The target is a creatininase family protein from Paenibacillus.

Target sequence: MSWKAFAGSVIRNIVLLNAHDANMGPARTAAEHVTGTYPDASFLLINWWQMASVEFTQRMGLFQGTAGRGHGGPYEMSAVKAFRPEMVTVQDSDLEFDAGPPLSPVPYVLVEGTPQGWHGYTGRIRQCSLEAGQIIVEEASRNMNLLIQEWLARRTDKKKE

Starting minibinder: MKKKEELFVKDMLAPFAKYLAKIDGDFALILFGDPKDSDSDDDDIPVYAAVFRNGKVEPRYIDSEDDIEEVLEELIS

Backbone model:
């Protein structure tokens, strides 16, 4: 089945929802190339983990005052547990590592190689819980909905111009 | 769609669909997953898609892809 048959009609408004940090570079490049050919297309690129803020999760008391962030940390694994609880197993023997504080409250992109001695996950993984995950997913879903609504409203206004 | 991948699409999209289906407007959502979640050994990226139209969502797994641009170009062309 072709992509056009799947969509049923021409669609020019596309959300690119990213579940893995390494995909965002290629996805952005692909979207930029495609809009060069089809200038009426619009791509909204979203990293799911950014849809609930650190301020929100701290205000909700989810990770005992920490951000809970980091690759495979309790923030991300709690959200995975809300979707697929069987995919998340935290053993009592797991070592907990703290990612430390962010460099700055302002946004940035830091790209580094894998640290020596890193176990493949970051943060206090034992703080992972189904309850935290449900709260995170609900907040992320709410913010994503608001973002997409505003984007689509602007797309409709542009067509009228 | 493979049984494992069907469950992932349903479970990943179901919470978002609850909110997203209320949106006034038609759009497609493409989810790019972690290569580790694919059954493929090729480092292909699992791609999941849904069309949101008239308050409904039609989810579909689109098998592993090694070229995100081809997926987008086919969808938009």
């Amino acid at each position: 089945m072709s992509w056009k048959a799947f969509a049923g009609s021409v669609i020019r408004n596309i959300v690119l929802l990213n579940a893995h940090d390494a995909n965002m570079g290629p996805a952005r490049t692909a979207a930029e190339h495609v809009t060069g050919t089809y200038p009426d297309a619009s791509f909204l690129l979203i990293n799911w983990w950014q849809m609930a803020s650190v301020e929100f999760t701290q205000r909700m008391g989810l990770f005992q005052g920490t951000a809970g962030r980091g690759h495979g940390g309790p923030y991300e694994m709690s959200a995975v547990k809300a979707f697929r609880p069987e995919m998340v197993t935290v053993q009592d023997s797991d070592l907990e590592f703290d990612a430390g504080p962010p460099l700055s409250p302002v946004p940035y992109v830091l790209v580094e190689g894998t640290p020596q001695g890193w176990h493949g996950y970051t943060g206090r993984i034992r703080q992972c819980s189904l309850e935290a995950g449900q709260i995170i997913v609900e907040e992320a879903s709410r913010n994503m909905n608001l973002l997409i609504q505003e984007w689509l409203a602007r797309r409709t206004d542009k067509k009228k111009e | 769609m493979k049984k494992k991948e069907e469950l992932f699409v349903k479970d990943m999209l179901a919470p978002f669909a609850k909110y997203l289906a209320k949106i006034d407007g038609d759009f497609a959502l493409i989810l790019f997953g972690d290569p580790k979640d694919s059954d493929s050994d090729d480092d292909d990226i699992p791609v999941y898609a849904a069309v949101f139209r008239n308050g409904k969502v039609e989810p579909r797994y689109i098998d592993s892809e090694d070229d995100i641009e081809e997926v987008l170009e086919e969808l938009i062309s």

All structures and effects described here are model predictions, with no experimental test behind them.

The first mutant combines A28->V and E58->K. Binder A28, in the first strand, forms backbone hydrogen bonds with target N13 and V15, while E58, in the third strand, only grazes target F6. Predicted affinity is essentially unchanged. V28 keeps the strand pairing and adds contact with target I11 and I14, and K58 reaches the backbone of F6. Losses elsewhere, including the salt bridge from binder D11 to target R84, may offset these gains.

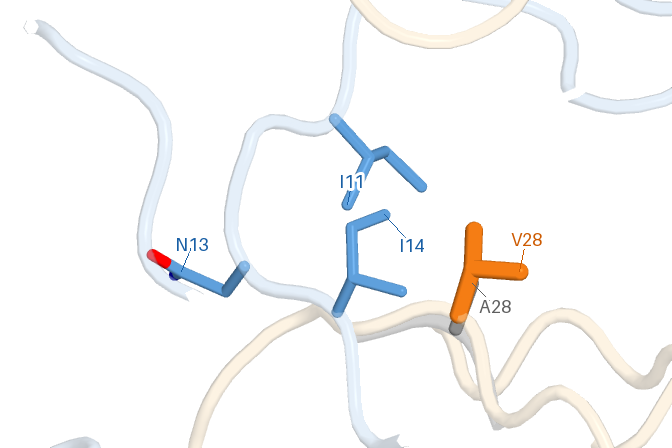
A28->V near target I11, N13 and I14, with the old side chain gray, the new one orange and target residues blue. Dashes in these pictures mark polar contacts in a single prediction; some don't hold up in repeat predictions, and the text doesn't count them.

E73->D shortens an acidic side chain in the binder's second helix that lies just within reach of target V34 and Y38. The mutant is neither a better nor a poorer predicted binder. D73 is equally peripheral, so there is probably little to gain or lose.

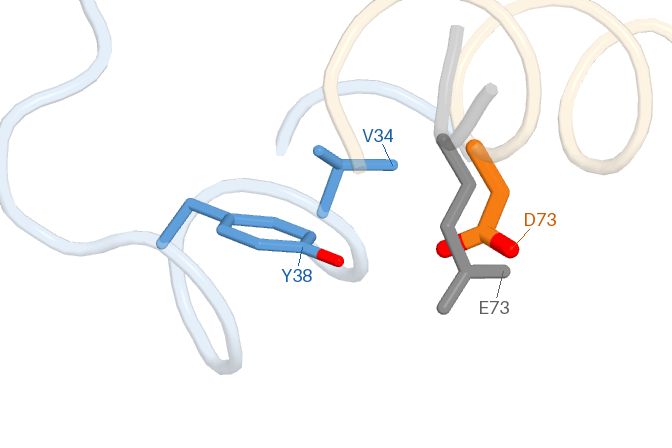
E73->D beside target V34 and Y38.

In the same helix, E69->Q removes the charge from a residue that rests against target A30 and H33 and hydrogen-bonds to the histidine. Predicted affinity holds steady. Glutamine preserves these interactions, suggesting that the charge is dispensable.

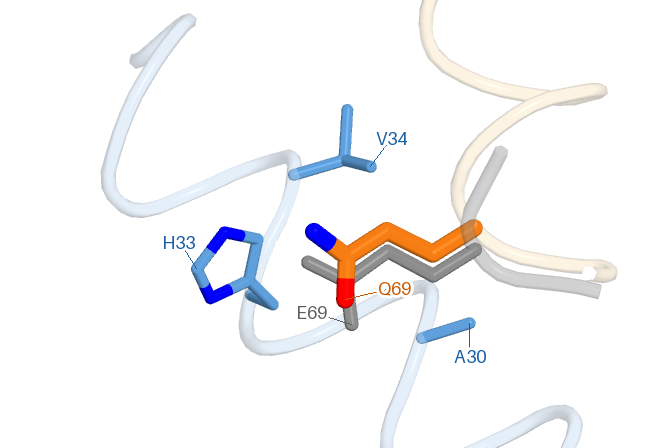
E69->Q with target A30, H33 and V34.

M12->H replaces a methionine in the binder's first helix that leans on target F83. This leaves predicted affinity about where it was. The more polar histidine finds no lasting partner, but binder A14 now meets F83 and may compensate.

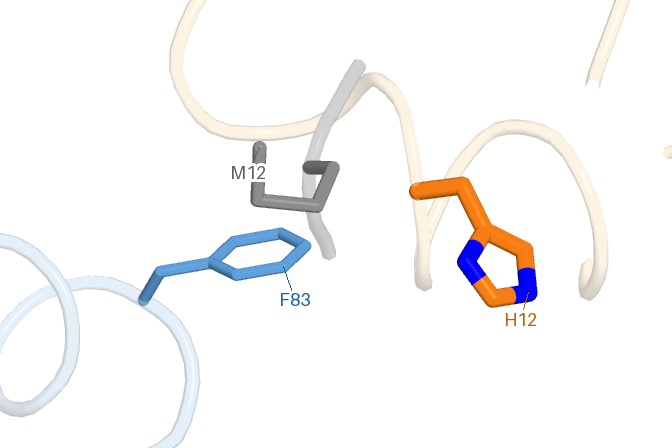
M12->H next to target F83.

F32->L alters the end of the binder's first strand, where phenylalanine contacts target L16 and N23 and its backbone bonds to L17, A19 and N23. Predicted affinity rises, and this becomes the best design so far. Leucine retains the pairing with L17 and A19 and still touches N23, while new hydrogen bonds link binder D26 to target N13 and binder R53 to target S9. The leucine itself gains no contacts, so the cause is uncertain; a smaller side chain may let the strand settle more comfortably.

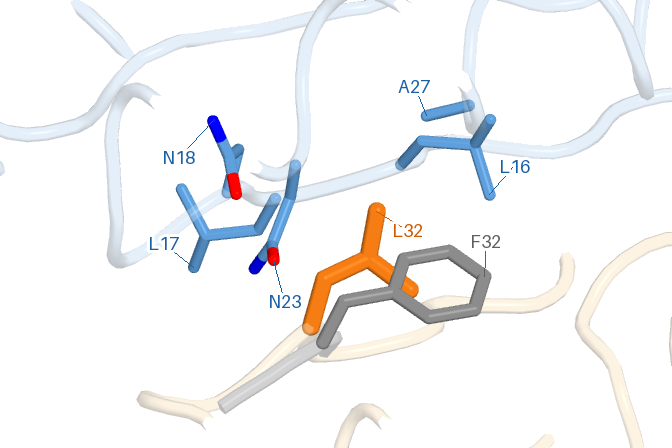
F32->L among target L16, L17, N18, N23 and A27.

With L32 carried forward, E69->I puts a hydrocarbon in place of the glutamate that touches target A30 and hydrogen-bonds to H33. There is no real change in predicted affinity. Isoleucine touches both residues, and binder E73 takes over the hydrogen bond. Like glutamine before it, isoleucine suggests that this position tolerates varied chemistry.

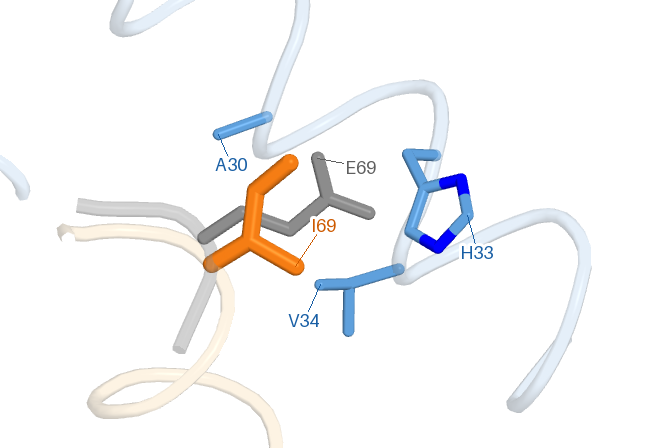
E69->I with target A30, H33 and V34.

Y19->M changes a residue in the binder's first helix whose ring lies along target E138, S141, R142 and N145, hydrogen-bonding to E138. The result is a comparable predicted binder. Methionine loses the hydrogen bond but contacts target S141, M144 and N145, plausibly trading a polar interaction for nonpolar packing.

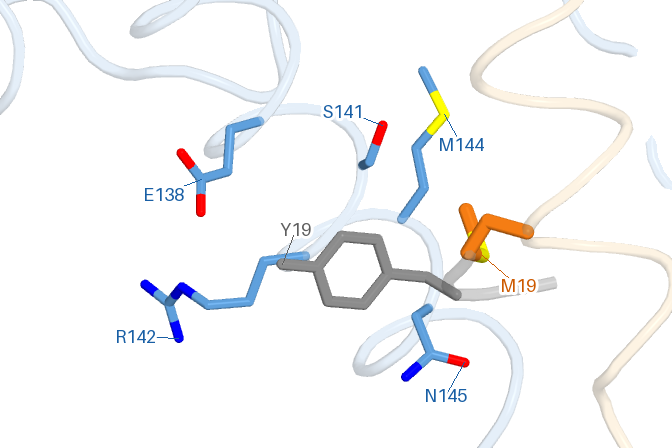
Y19->M along target E138, S141, R142, M144 and N145.

The next mutant pairs Y19->I, at that same tyrosine, with A28->S, at the alanine whose backbone pairs with target N13 and V15. Again, predicted affinity hardly moves. I19 only brushes target S141 and N145, so the tyrosine's contacts appear nonessential. S28 maintains the pairing, as valine did, which makes sense for bonds formed by the main chain.

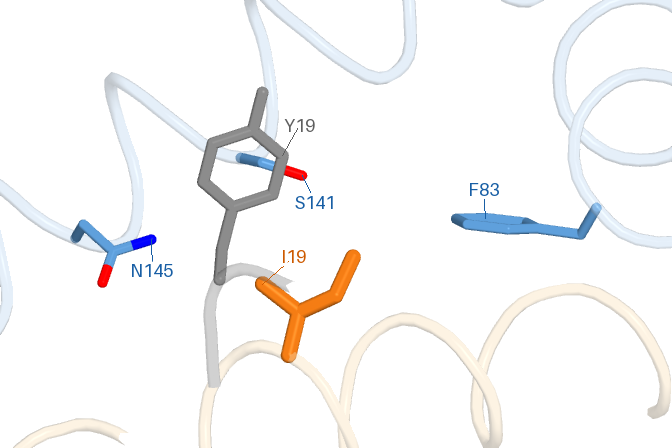
Y19->I near target F83, S141 and N145, with the old binder laid onto the new pose.

I30->L changes the branching of a first-strand residue that touches target I14 and L16 and pairs with the backbone of V15 and L17. Predicted affinity stays level. Leucine gives up I14 but keeps the rest, which seems to be enough.

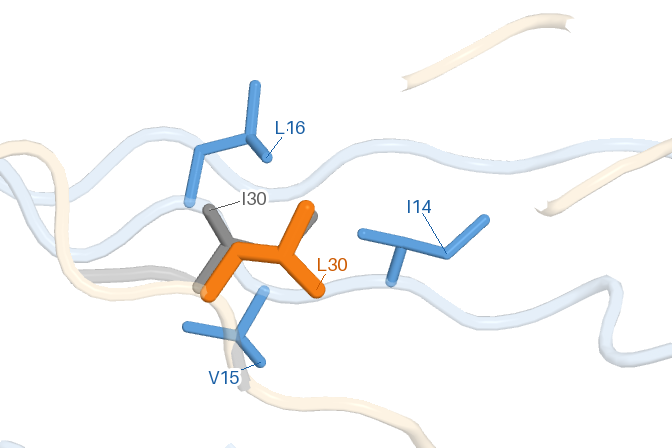
I30->L beside target I14, V15 and L16.

F27->G removes the side chain at the start of that strand, where the ring sits against target N13, V15 and L152. The mutant is a poorer predicted binder. Glycine makes only glancing contact with target I11 and N13. The likely costs are lost hydrophobic burial and a more flexible strand, even though binder F52 now reaches L152.

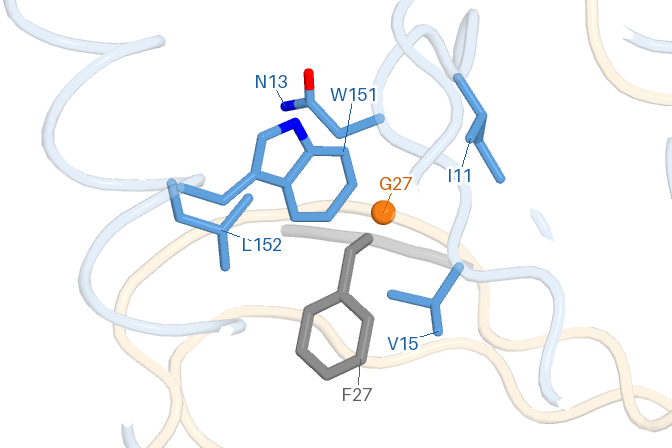
F27->G with target I11, N13, V15, L152 and W151.

K36->T and R60->V come together in two binder loops, where K36 skims target H71 and R60 lies against target F6. Neither a rise nor a fall in predicted affinity results. T36 meets target V80 and R84, and V60 still touches F6, so the two positive charges seem unnecessary.

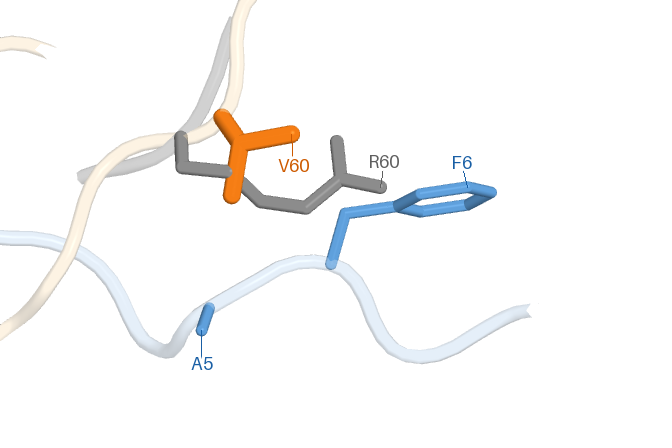
R60->V near target A5 and F6.

Another double mutant carries L20->P and D34->R. Binder L20, in the first helix, has slight contact with target N145, and the loop residue D34 sits against target H20. Predicted affinity falls. P20 has no stable target contact, while R34 remains against H20. Proline lacks a backbone amide hydrogen and may distort the helix, consistent with binder P15, F16 and Y19 each losing a contact. The charge reversal could also be responsible, since neither substitution is tried alone.

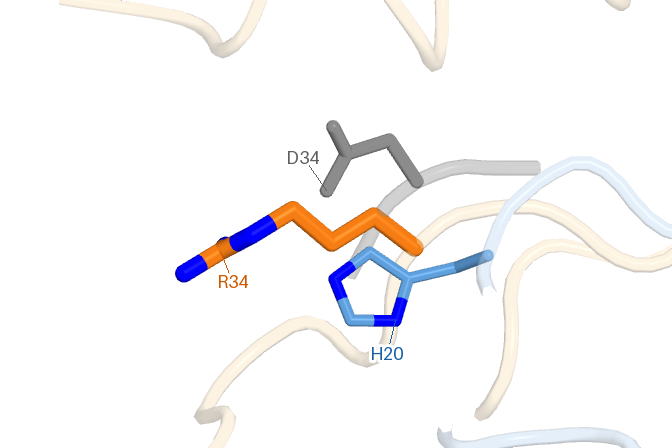
D34->R beside target H20.

P15->F and Y19->H both lie in the binder's first helix, where the proline touches target F83 and V137 and the tyrosine runs from target E138 to N145. This is a better predicted binder, and both substitutions join the best design so far. F15 offers F83 and V137 a larger hydrophobic surface, while H19 touches target S141 and bonds to N145 through a backbone group. Binder F8 and L20 also gain contact with target V80 and M144, respectively. Replacing proline may improve both helix geometry and packing, but the effects of the two substitutions cannot be separated.

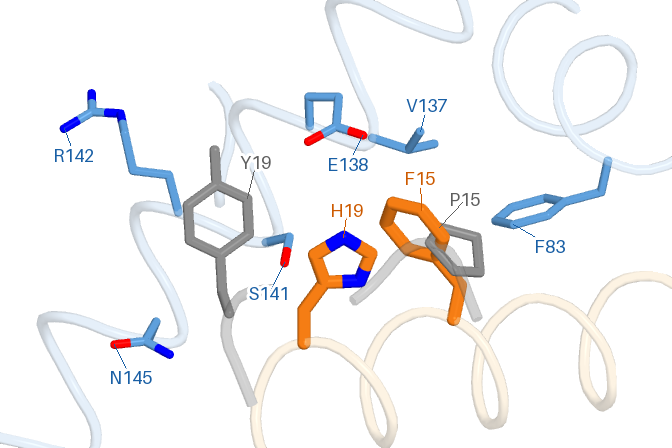
P15->F and Y19->H with target F83, V137, E138, S141, R142 and N145.

E74->K reverses a charge in the binder's second helix, at a residue in marginal contact with target W3. Predicted affinity rises, so K74 is kept in the best design so far. The lysine has no persistent partner on the target, and its contacts do not explain the gain. Farther away, binder F8 reaches target M87 and binder L13 reaches target L17 and A19, while H19 loses its contacts. One possibility is that lysine eases charge repulsion within this acidic binder.

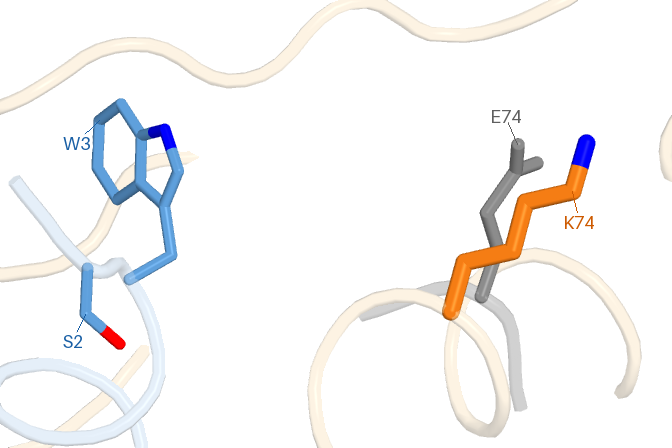
E74->K near target S2 and W3.

R53->V shortens a residue in the binder's second strand that hydrogen-bonds to the backbone of target S9 and lies against I11. Here predicted affinity falls. Valine only just reaches target A7, and binder V51 also loses I11. Arginine's length and hydrogen-bond donors probably help hold this target loop.

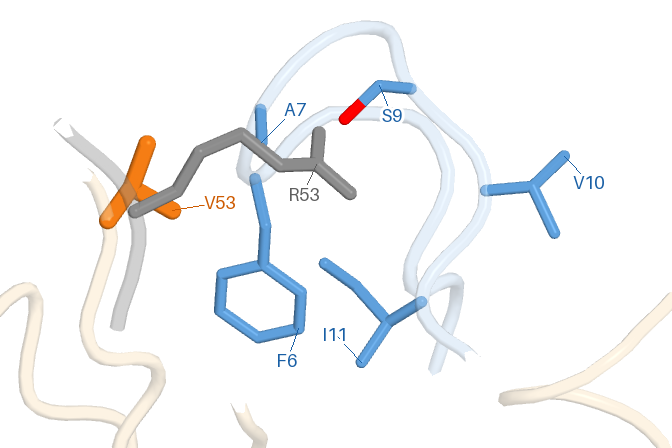
R53->V with target F6, A7, S9, V10 and I11.

F8->L alters a first-helix residue nestled among target A79, V80, F83 and M87. A poorer predicted binder results. Leucine keeps most of these neighbors and adds R84 but loses A79, while binder L13 and F16 shed contacts too. A broad aromatic ring likely fills this hydrophobic site better and steadies the helix.

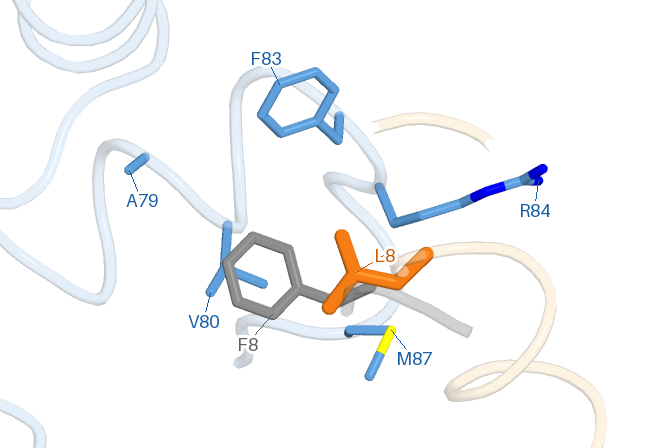
F8->L among target A79, V80, F83, R84 and M87.

F27->W enlarges the binder ring that now contacts target N13, V15, W151 and L152. Predicted affinity falls. Tryptophan exchanges W151 for I148 and keeps the others, so the contacts offer no clear explanation. Taken with the glycine mutant, the result suggests a site suited to phenylalanine's size and shape.

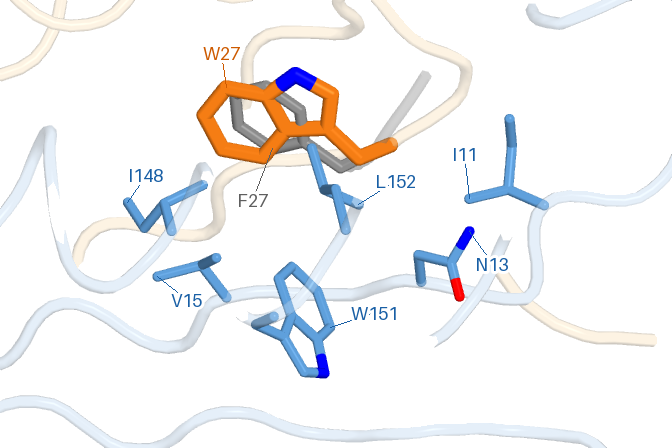
F27->W with target I11, N13, V15, I148, W151 and L152.

The best design overall carries P15->F, Y19->H, F32->L and E74->K. It is a far better predicted binder than the starting design, and its interface is modelled with confidence.

Final sequence: MKKKEELFVKDMLAFFAKHLAKIDGDFALILLGDPKDSDSDDDDIPVYAAVFRNGKVEPRYIDSEDDIEEVLEKLIS

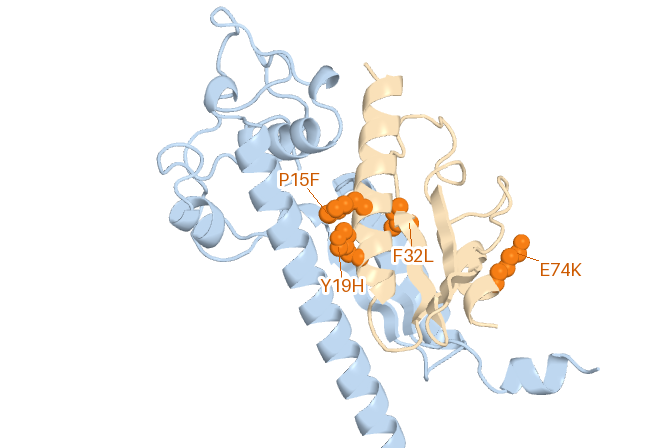
The final complex, with the target pale blue, the binder pale orange and side chains that differ from the start as orange spheres.

For this target, the predictions favor a binder strand, residues 28 to 32, paired by backbone hydrogen bonds with target N13 through A19. Phenylalanine suits binder position 27, against target V15, W151 and L152, and leucine is preferred to phenylalanine at 32. The binder's first helix supplies aromatic rings: F8 for the patch around target V80, F83 and M87, F15 (introduced together with H19) for F83 and V137, and F16 for W48 and M144. In the second helix, the nonpolar I68, L72 and I76 cover the target surface from P26 to Y38, though they are never varied.

The predictions also favor arginine at binder position 53, reaching the backbone of target S9, and lysine at 74, while positions 19, 28 and 69 accept varied side chains. They argue against glycine or tryptophan at 27, leucine at 8, valine at 53, and the combination of proline at 20 with arginine at 34.